Biochemist: Which surface does this nanobody cover on its target, a TIGR02001 family outer membrane protein from Gammaproteobacteria?

The target sequence is: MAQEAAAPAEETTEAAAQEEAPAAEAAAEEEASSNLSWNLAVTSDYVFRGITQSNFKPALQGGLDYAFGDTGWYVGAWASNIDFNDGDGPDIELDTYVGYSADVAEDWNMDVHLVRYTYLGEQDVYGSIDYNELFVSATYAEMLTFTVAYANDYANLDFSSLYYNLGGTWDVGNDFALNAGVGRTNFSDDNGSYTDWNVGISRQFGPVNAALNYHDTNIEGDRVSDRVVLTLALGG

The starting nanobody is: QLQLVESGGGLVQAGGSLRLSCTASGSVAVMGWFRQGPGKEREFVAYINWNRGRTYYADSVKGRFTISRDNAKNTLYLQMNSLKSEDTAVYYCAAVENFIPYFEVWGKGTRVTVSS

This is the structural model for those sequences.
């Protein structure tokens, strides 16, 4: 979720790639009457909108999604370890969300979801940096996803953020897929903006998806520098 | 490589006043003051949104402390009035840089001792 979940070939994604098309997956089918799905991943670096959340260190990630029948509504949770300041700060991010997904035209899916970002083990100024973000995504042909995300109080810092992302995933044969994405973050009150992008390749090895992604931004700094990330993911 | 340099700490009697300063070497989004008293965890004192100038205070210092900044000098201030013995601490200047949702950059601190 905090990742480009939506991007992948995984359950949300199309996107996580594509993280999570949690809605599509949650709503899609009732296999063995299960409305519950799950995901697990190990990544060499948890990157969110071009910025490392784990300080260039590996992260273990996982989540659960529950679909309310064929209604299109879903709830879920996702978590990862994080490292904002060499162990001085929150240790775990927990995302909880509620959303709605529907096919609105041939080859078009729309998703709206609200995420609550909760940071555990916090050592920070406000007692928390927890905040909410509203997502609206449109996916064409399960291949191309446009997302707008809005936080009214980004990280409890008293300004808002508006994020746009265009991402894609393309099957290129032999269980390989290419993915790419570009995103733009705008902060309110003249607090700046920046662009992030990524490109990668993945392959399905039985139940395990292995992906290599290159990430970069157009700003300078240690935590925003370019990097290559390896991710191994499972889901069911 | 943003750097923060505090100054202004010292010894003051209860009921007195002291003004802290912190100069930043580059651009910041938010700056604030934190403190760590003897045997205590680091705690929030106040912060200011740099461009907009909105301020926030811990309940324990509201009405007694005033945070401000001078954009031209790239300097953060903390005016501390009606000081109490429980305000004794090392005071740290901190900043949010590069849109990471966390105070990442810290000064070395300046000691404030309030005697009764």
């Amino acid at each position: 979720m905090a990742q480009e979940a939506a991007a992948p070939a995984e359950e949300t994604t199309e996107a996580a790639a594509q993280e999570e098309a949690p809605a599509a997956e949650a709503a899609a089918e009732e296999e063995a009457s299960s409305n519950l799905s799950w995901n697990l991943a190990v990544t060499s670096d948890y990157v969110f909108r071009g910025i490392t959340q784990s300080n260039f260190k590996p992260a273990l990630q996982g989540g659960l999604d529950y679909a309310f029948g064929d209604t299109g509504w879903y709830v879920g949770a996702w978590a990862s370890n994080i490292d904002f300041n060499d162990g001085d700060g929150p240790d775990i991010e927990l995302d909880t969300y509620v959303g709605y997904s529907a096919d609105v035209a041939e080859d078009w899916n729309m998703d709206v979801h609200l995420v609550r970002y909760t940071y555990l083990g916090e050592q920070d100024v406000y007692g928390s940096i927890d905040y909410n973000e509203l997502f609206v995504s449109a996916t064409y042909a399960e291949m191309l996803t446009f997302t707008v995300a809005y936080a009214n109080d980004y990280a409890n810092l008293d300004f808002s953020s508006l994020y746009y992302n265009l991402g894609g995933t393309w099957d290129v044969g032999n269980d390989f897929a290419l993915n790419a994405g570009v995103g733009r973050t705008n902060f309110s009150d003249d607090n700046g903006s920046y662009t992030d992008w990524n490109v990668g390749i993945s392959r399905q090895f039985g139940p395990v998806n292995a992906a290599l992604n290159y990430h970069d931004t157009n700003i300078e700094g240690d935590r925003v520098s370019d990097r290559v990330v390896l991710t191994l993911a499972l889901g069911g | 490589q943003l750097q923060l340099v505090e100054s202004g700490g010292g010894l003051v009697q209860a009921g007195g006043s002291l003004r802290l300063s912190c100069t930043a070497s580059g651009s910041v989004a938010v700056m604030g003051w934190f403190r760590q008293g003897p045997g205590k965890e680091r705690e929030f004192v106040a912060y200011i949104n740099w461009n907009r100038g909105r301020t926030y205070y811990a309940d324990s210092v509201k009405g007694r402390f005033t945070i401000s900044r001078d954009n031209a000098k790239n300097t953060l201030y903390l005016q501390m009035n009606s000081l109490k013995s429980e305000d004794t601490a090392v005071y740290y200047c901190a900043a949010v840089e590069n849109f990471i949702p966390y105070f990442e950059v810290w000064g070395k601190g300046t000691r404030v001792t309030v005697s009764s």

Structural biologist: Mostly loops, which mix aromatic and aliphatic side chains with aspartates. All structures and outcomes here are computed, with no experimental confirmation. Numbering is sequential along each chain and follows no antibody scheme.

Biochemist: How does the mutant Y56F/V96L/P101K/F103M fare?

Structural biologist: It comes out level with the start in the prediction. Binder Lys101 keeps proline's contacts with target Tyr154 and Ala155, reaches Phe48 and Phe84, and hydrogen-bonds to Tyr119 and Tyr131. Binder Met103 stays against target Tyr126, while Leu96 loosens from target Leu157. The start remains the running best.

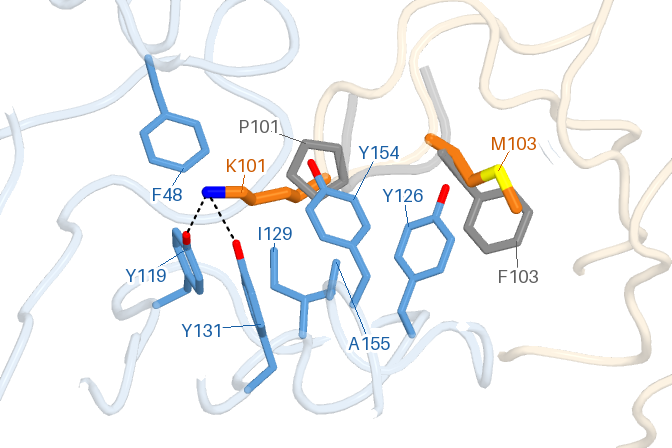
P101K/F103M, with old side chains gray and new ones orange, beside target residues including Tyr119, Tyr126 and Tyr131 in blue. These views use one predicted model apiece and draw its polar contacts as dashes; some don't hold up in repeat predictions, and the text doesn't count them.

Biochemist: What about Y47I/F99Y?

Structural biologist: The calculation has no preference, so neither mutation is kept. Binder Ile47 meets target Tyr126. Binder Tyr99 lies against target Phe187, Tyr194 and Ile219 as phenylalanine does, but loses a backbone hydrogen bond to Tyr154.

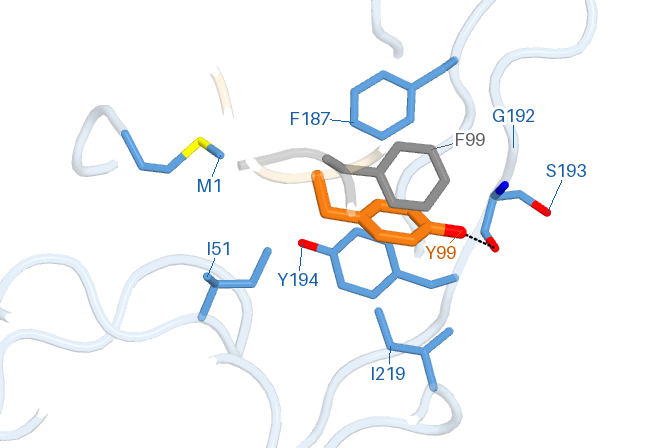
F99Y beside target Phe187, Tyr194 and Ile219.

Biochemist: And N49D/R54H?

Structural biologist: It is expected to hurt and is dropped. Binder Arg54 pairs with target Asp158, so removing it and adding a nearby acid may spoil the charge match. That is only an inference, since the mutant cannot be placed reliably on the target.

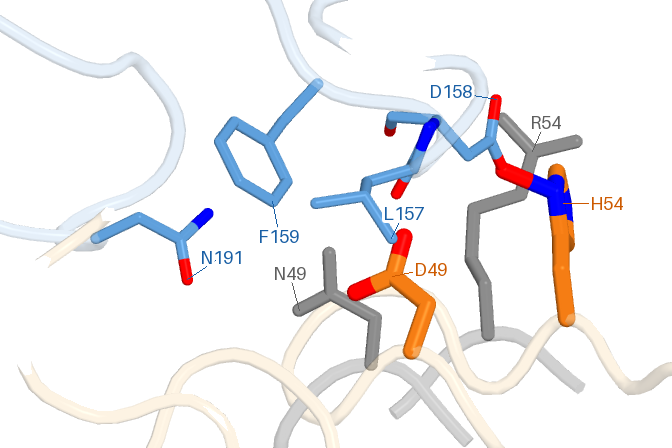
N49D/R54H with target Leu157, Asp158 and Phe159.

Biochemist: What does A29V/N51R/F103Y/E104D do?

Structural biologist: It ties in the prediction, leaving the start in place. Binder Val29 gains contact with target Phe159, but the shorter Asp104 loses glutamate's salt bridge to target Arg223. Binder Arg51 trades a hydrogen bond to target Asn191 for contact with Asp190.

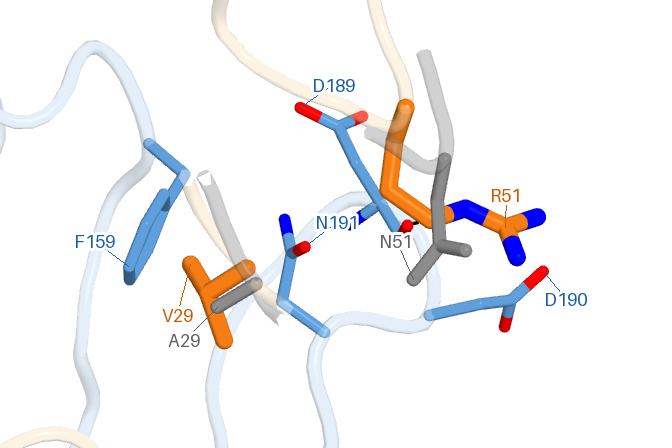
A29V/N51R near target Phe159, Asp190 and Asn191.

Biochemist: And N51S alone?

Structural biologist: No change in binding is predicted, and it is set aside. Serine gives up the hydrogen bond to target Asn191, suggesting that bond matters little.

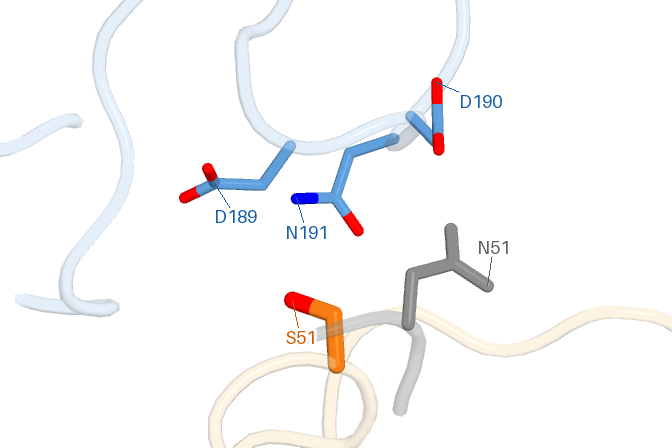
N51S beside target Asp189, Asp190 and Asn191.

Biochemist: What about Y102F?

Structural biologist: The calculation rates it about even, so the start stays. Without its hydroxyl, the ring still rests on target Phe84 and also meets Tyr126 and Arg223.

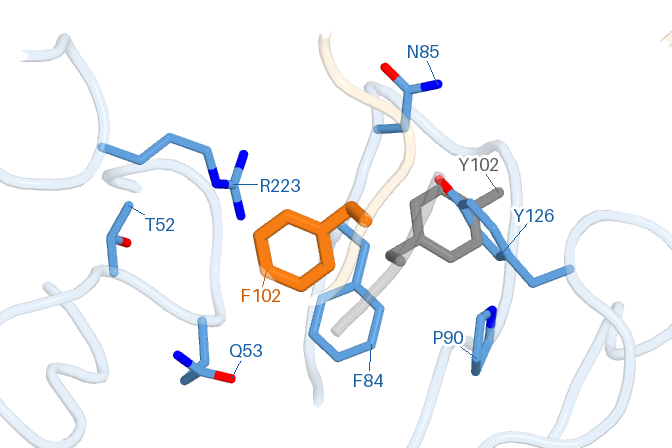
Y102F among target Phe84, Tyr126 and Arg223.

Biochemist: And Y102W?

Structural biologist: This mutant comes out ahead in the prediction and becomes the running best. Tryptophan keeps target Phe84, spreads over Asp88, Gly89 and Pro90, and hydrogen-bonds to the Asp88 backbone. A broader ring bearing an NH donor plausibly suits this loop's exposed backbone.

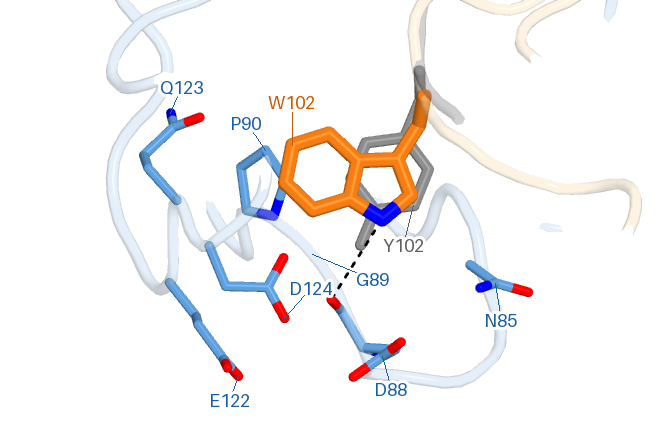
Y102W beside target Asp88, Gly89 and Pro90.

Biochemist: How does Y47I/I100Y/W102F/F103V compare?

Structural biologist: It is expected neither to help nor to hurt, and is not kept. The nanobody shifts, with its Phe102 leaving target Asp88 through Pro90 for Tyr119, Ile129 and Ala155. Binder Val103 moves from target Tyr126 to Arg223, and binder Arg42 loses its salt bridge to target Asp88. Gains and losses may cancel.

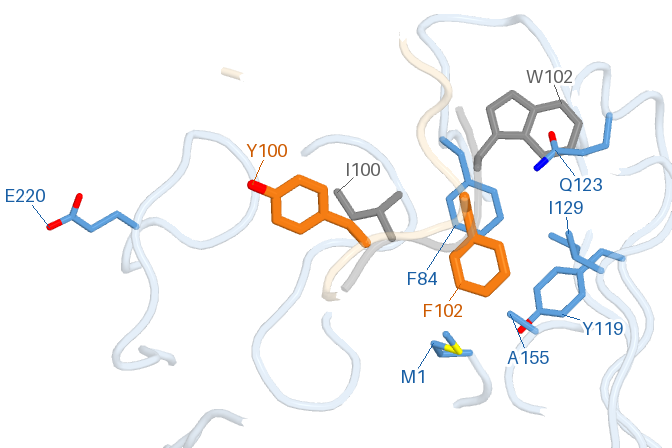
I100Y/W102F with target Phe84, Tyr119, Ile129 and Ala155.

Biochemist: What does N98K do?

Structural biologist: It is predicted to improve binding and joins the running best. Lysine still touches target Asn191, but its hydrogen bond moves from that residue's backbone to the backbone of Asp190. A positive charge may suit this acidic loop, although no salt bridge appears.

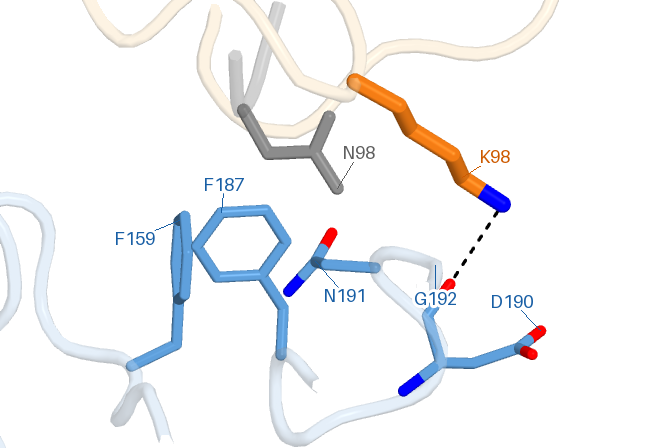
N98K near target Asp190 and Asn191.

Biochemist: And N51S/F99Y?

Structural biologist: The calculation favors the pair, and both are carried forward. The contacts don't explain why: binder Ser51 loses a hydrogen bond to the target's Asp189 backbone, while binder Tyr99 keeps target Gly192, Ser193, Tyr194 and Ile219 but leaves Phe187.

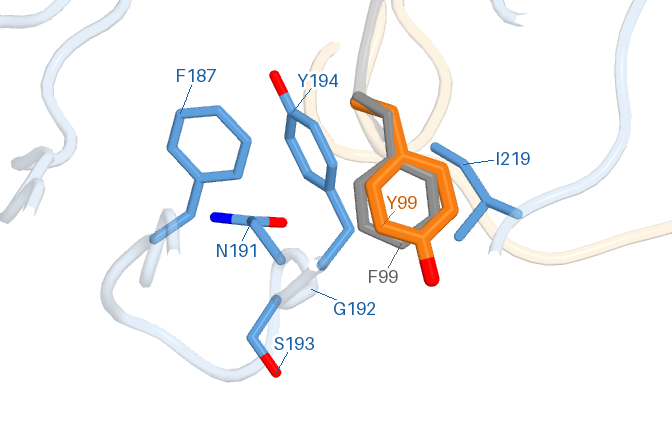
F99Y beside target Ser193, Tyr194 and Ile219.

Biochemist: What about P101M/W102F?

Structural biologist: It comes out behind in the prediction and is discarded. Binder Met101 keeps target Tyr154 and swaps Met1 for Phe84. Binder Phe102 touches target Phe84, Tyr126 and Arg223, just as tryptophan does in the current model, so the contacts offer no clear cause.

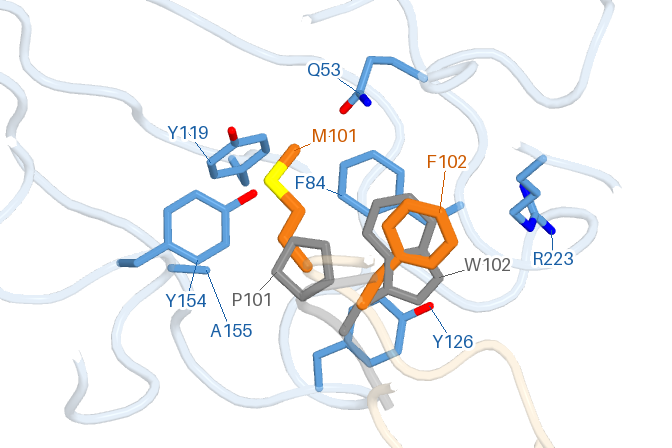
P101M/W102F among target Phe84, Tyr126, Tyr154 and Arg223.

Biochemist: How does A29F/N49K/P101I/E104D fare?

Structural biologist: It is strongly favored by the calculation and becomes the running best. The nanobody repositions, and its Phe29 lies against target Leu157, Phe159 and Phe187, where alanine only grazes the surface. Binder Ile101 nestles among target Phe84, Tyr119, Ile129, Tyr154 and Ala155, beyond proline's contacts with Met1 and Tyr154. Binder Lys49 gains a salt bridge to target Asp158, while Asp104 loses the one to target Arg223. Better hydrophobic burial and charge pairing are likely reasons, but no single mutation can take the credit.

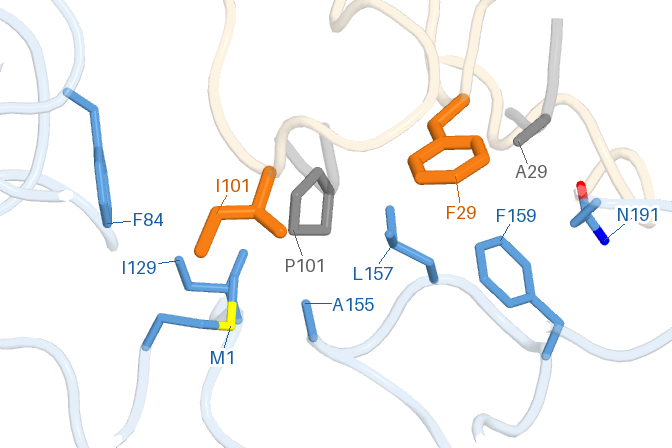
A29F/P101I with target Phe84, Ile129, Leu157 and Phe159.

Biochemist: And Y99F?

Structural biologist: Predicted binding is about the same, so tyrosine stays. Phenylalanine covers the same patch and loses only the hydrogen bond to the target's Ser193 backbone, suggesting the hydroxyl is dispensable.

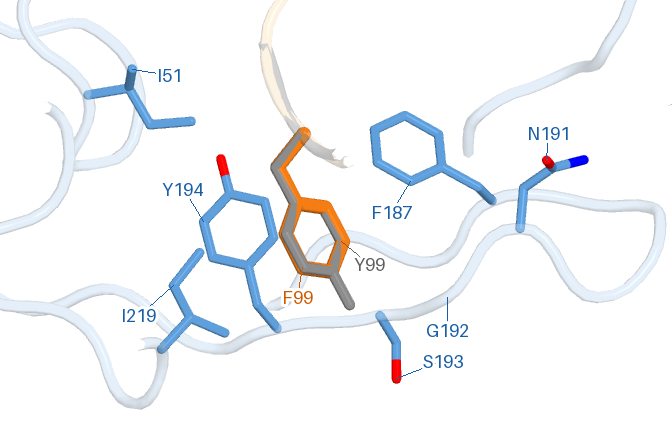
Y99F beside target Phe187, Ser193 and Tyr194.

Biochemist: What does R52K/Y99A/I100V/F103W do?

Structural biologist: It is predicted to impair binding severely and is dropped. Binder Ala99 gives up the ring's hold on target Phe187, Gly192, Ser193 and Tyr194, and only brushes Ile219. Binder Lys52, Val100 and Trp103 retain target Asp189, Arg223 and Tyr126, respectively. The missing ring is thus the likeliest cause, though it isn't tested alone.

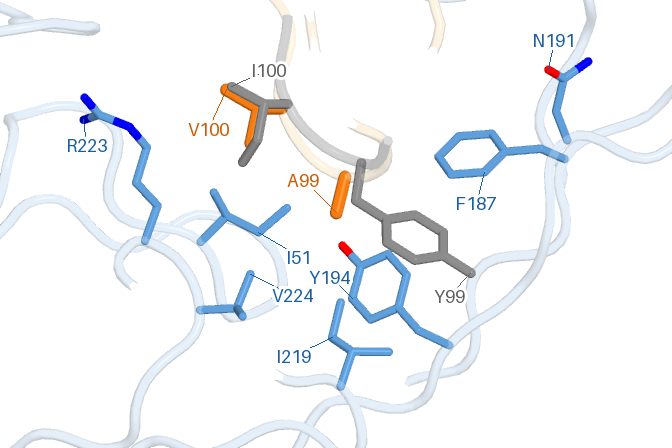
Y99A/I100V near target Phe187, Tyr194, Ile219 and Arg223.

Biochemist: What about I101P/W102Y?

Structural biologist: That mutant falls far behind in the prediction and is not kept. Binder Pro101 loses target Tyr119, Tyr154 and Ala155. Binder Tyr102 loses target Pro90, Gln123, Tyr126 and Ile129, along with the hydrogen bond to Asp88. The binder's Phe34 and Phe44 also leave target Tyr126. The smaller side chains probably fill this site less well, but their effects can't be separated.

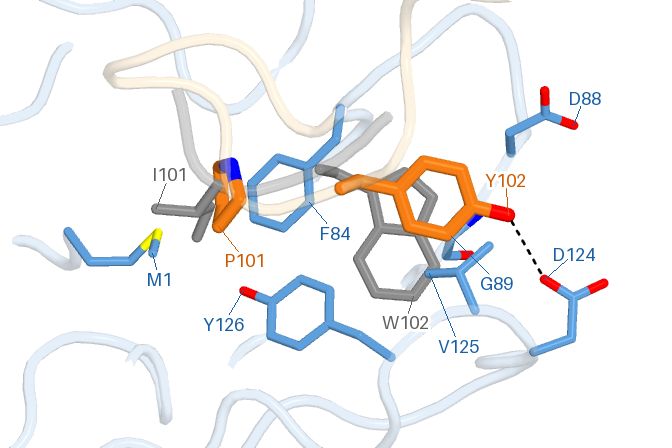
I101P/W102Y among target Phe84, Asp88 and Tyr126.

Biochemist: And Y47Q/K49S?

Structural biologist: The calculation finds little difference, and the running best stands. Binder Gln47 loses tyrosine's contact with target Tyr126, and binder Ser49 replaces the salt bridge to target Asp158 with a hydrogen bond. A new salt bridge from binder Arg54 to target Asp153 may compensate.

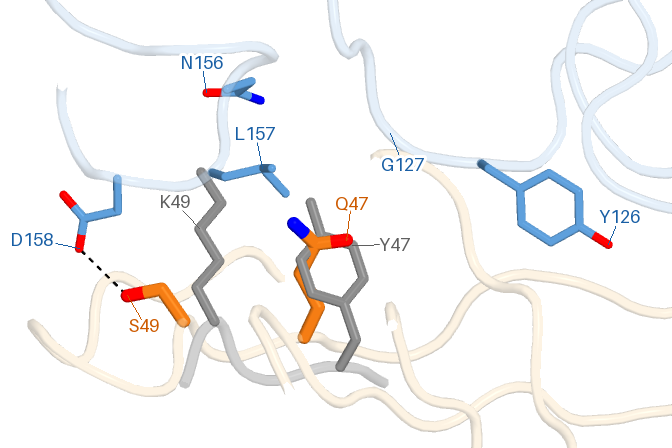
Y47Q/K49S beside target Tyr126, Asn156 and Asp158.

Biochemist: Which design is best overall?

Structural biologist: The one carrying A29F/N49K/N51S/N98K/F99Y/P101I/Y102W/E104D. It comes out far ahead of the start in the prediction, with a confidently modelled interface.

Its sequence is: QLQLVESGGGLVQAGGSLRLSCTASGSVFVMGWFRQGPGKEREFVAYIKWSRGRTYYADSVKGRFTISRDNAKNTLYLQMNSLKSEDTAVYYCAAVEKYIIWFDVWGKGTRVTVSS

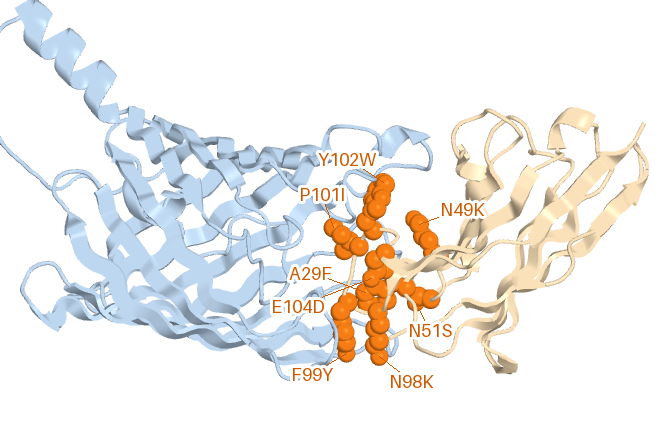
The final complex, with the target pale blue, the binder pale orange and side chains that differ from the start as orange spheres.

Biochemist: So what does this target want from a binder?

Structural biologist: The predictions favor a hydrophobic center built on the binder's third hypervariable loop. That means phenylalanine or tyrosine at 99 against target Tyr194 and Ile219, isoleucine at 101 between target Phe84 and Tyr154, and tryptophan at 102 against target Phe84 and the loop around Gly89. Binder Phe29 extends the packing to target Leu157 and Phe159, though it and Ile101 are favored only as part of a group.

Around that center, the calculation favors lysine at binder 98, and basic residues at 49, 52 and 54 pair with target Asp158 or Asp189. The side-chain contacts of binder 47, 49, 51 and 104 appear replaceable. The combinations to avoid, by these predictions, are those that strip the ring from 99, shrink 101 and 102 together, or remove positive charge while adding an acid beside target Asp158.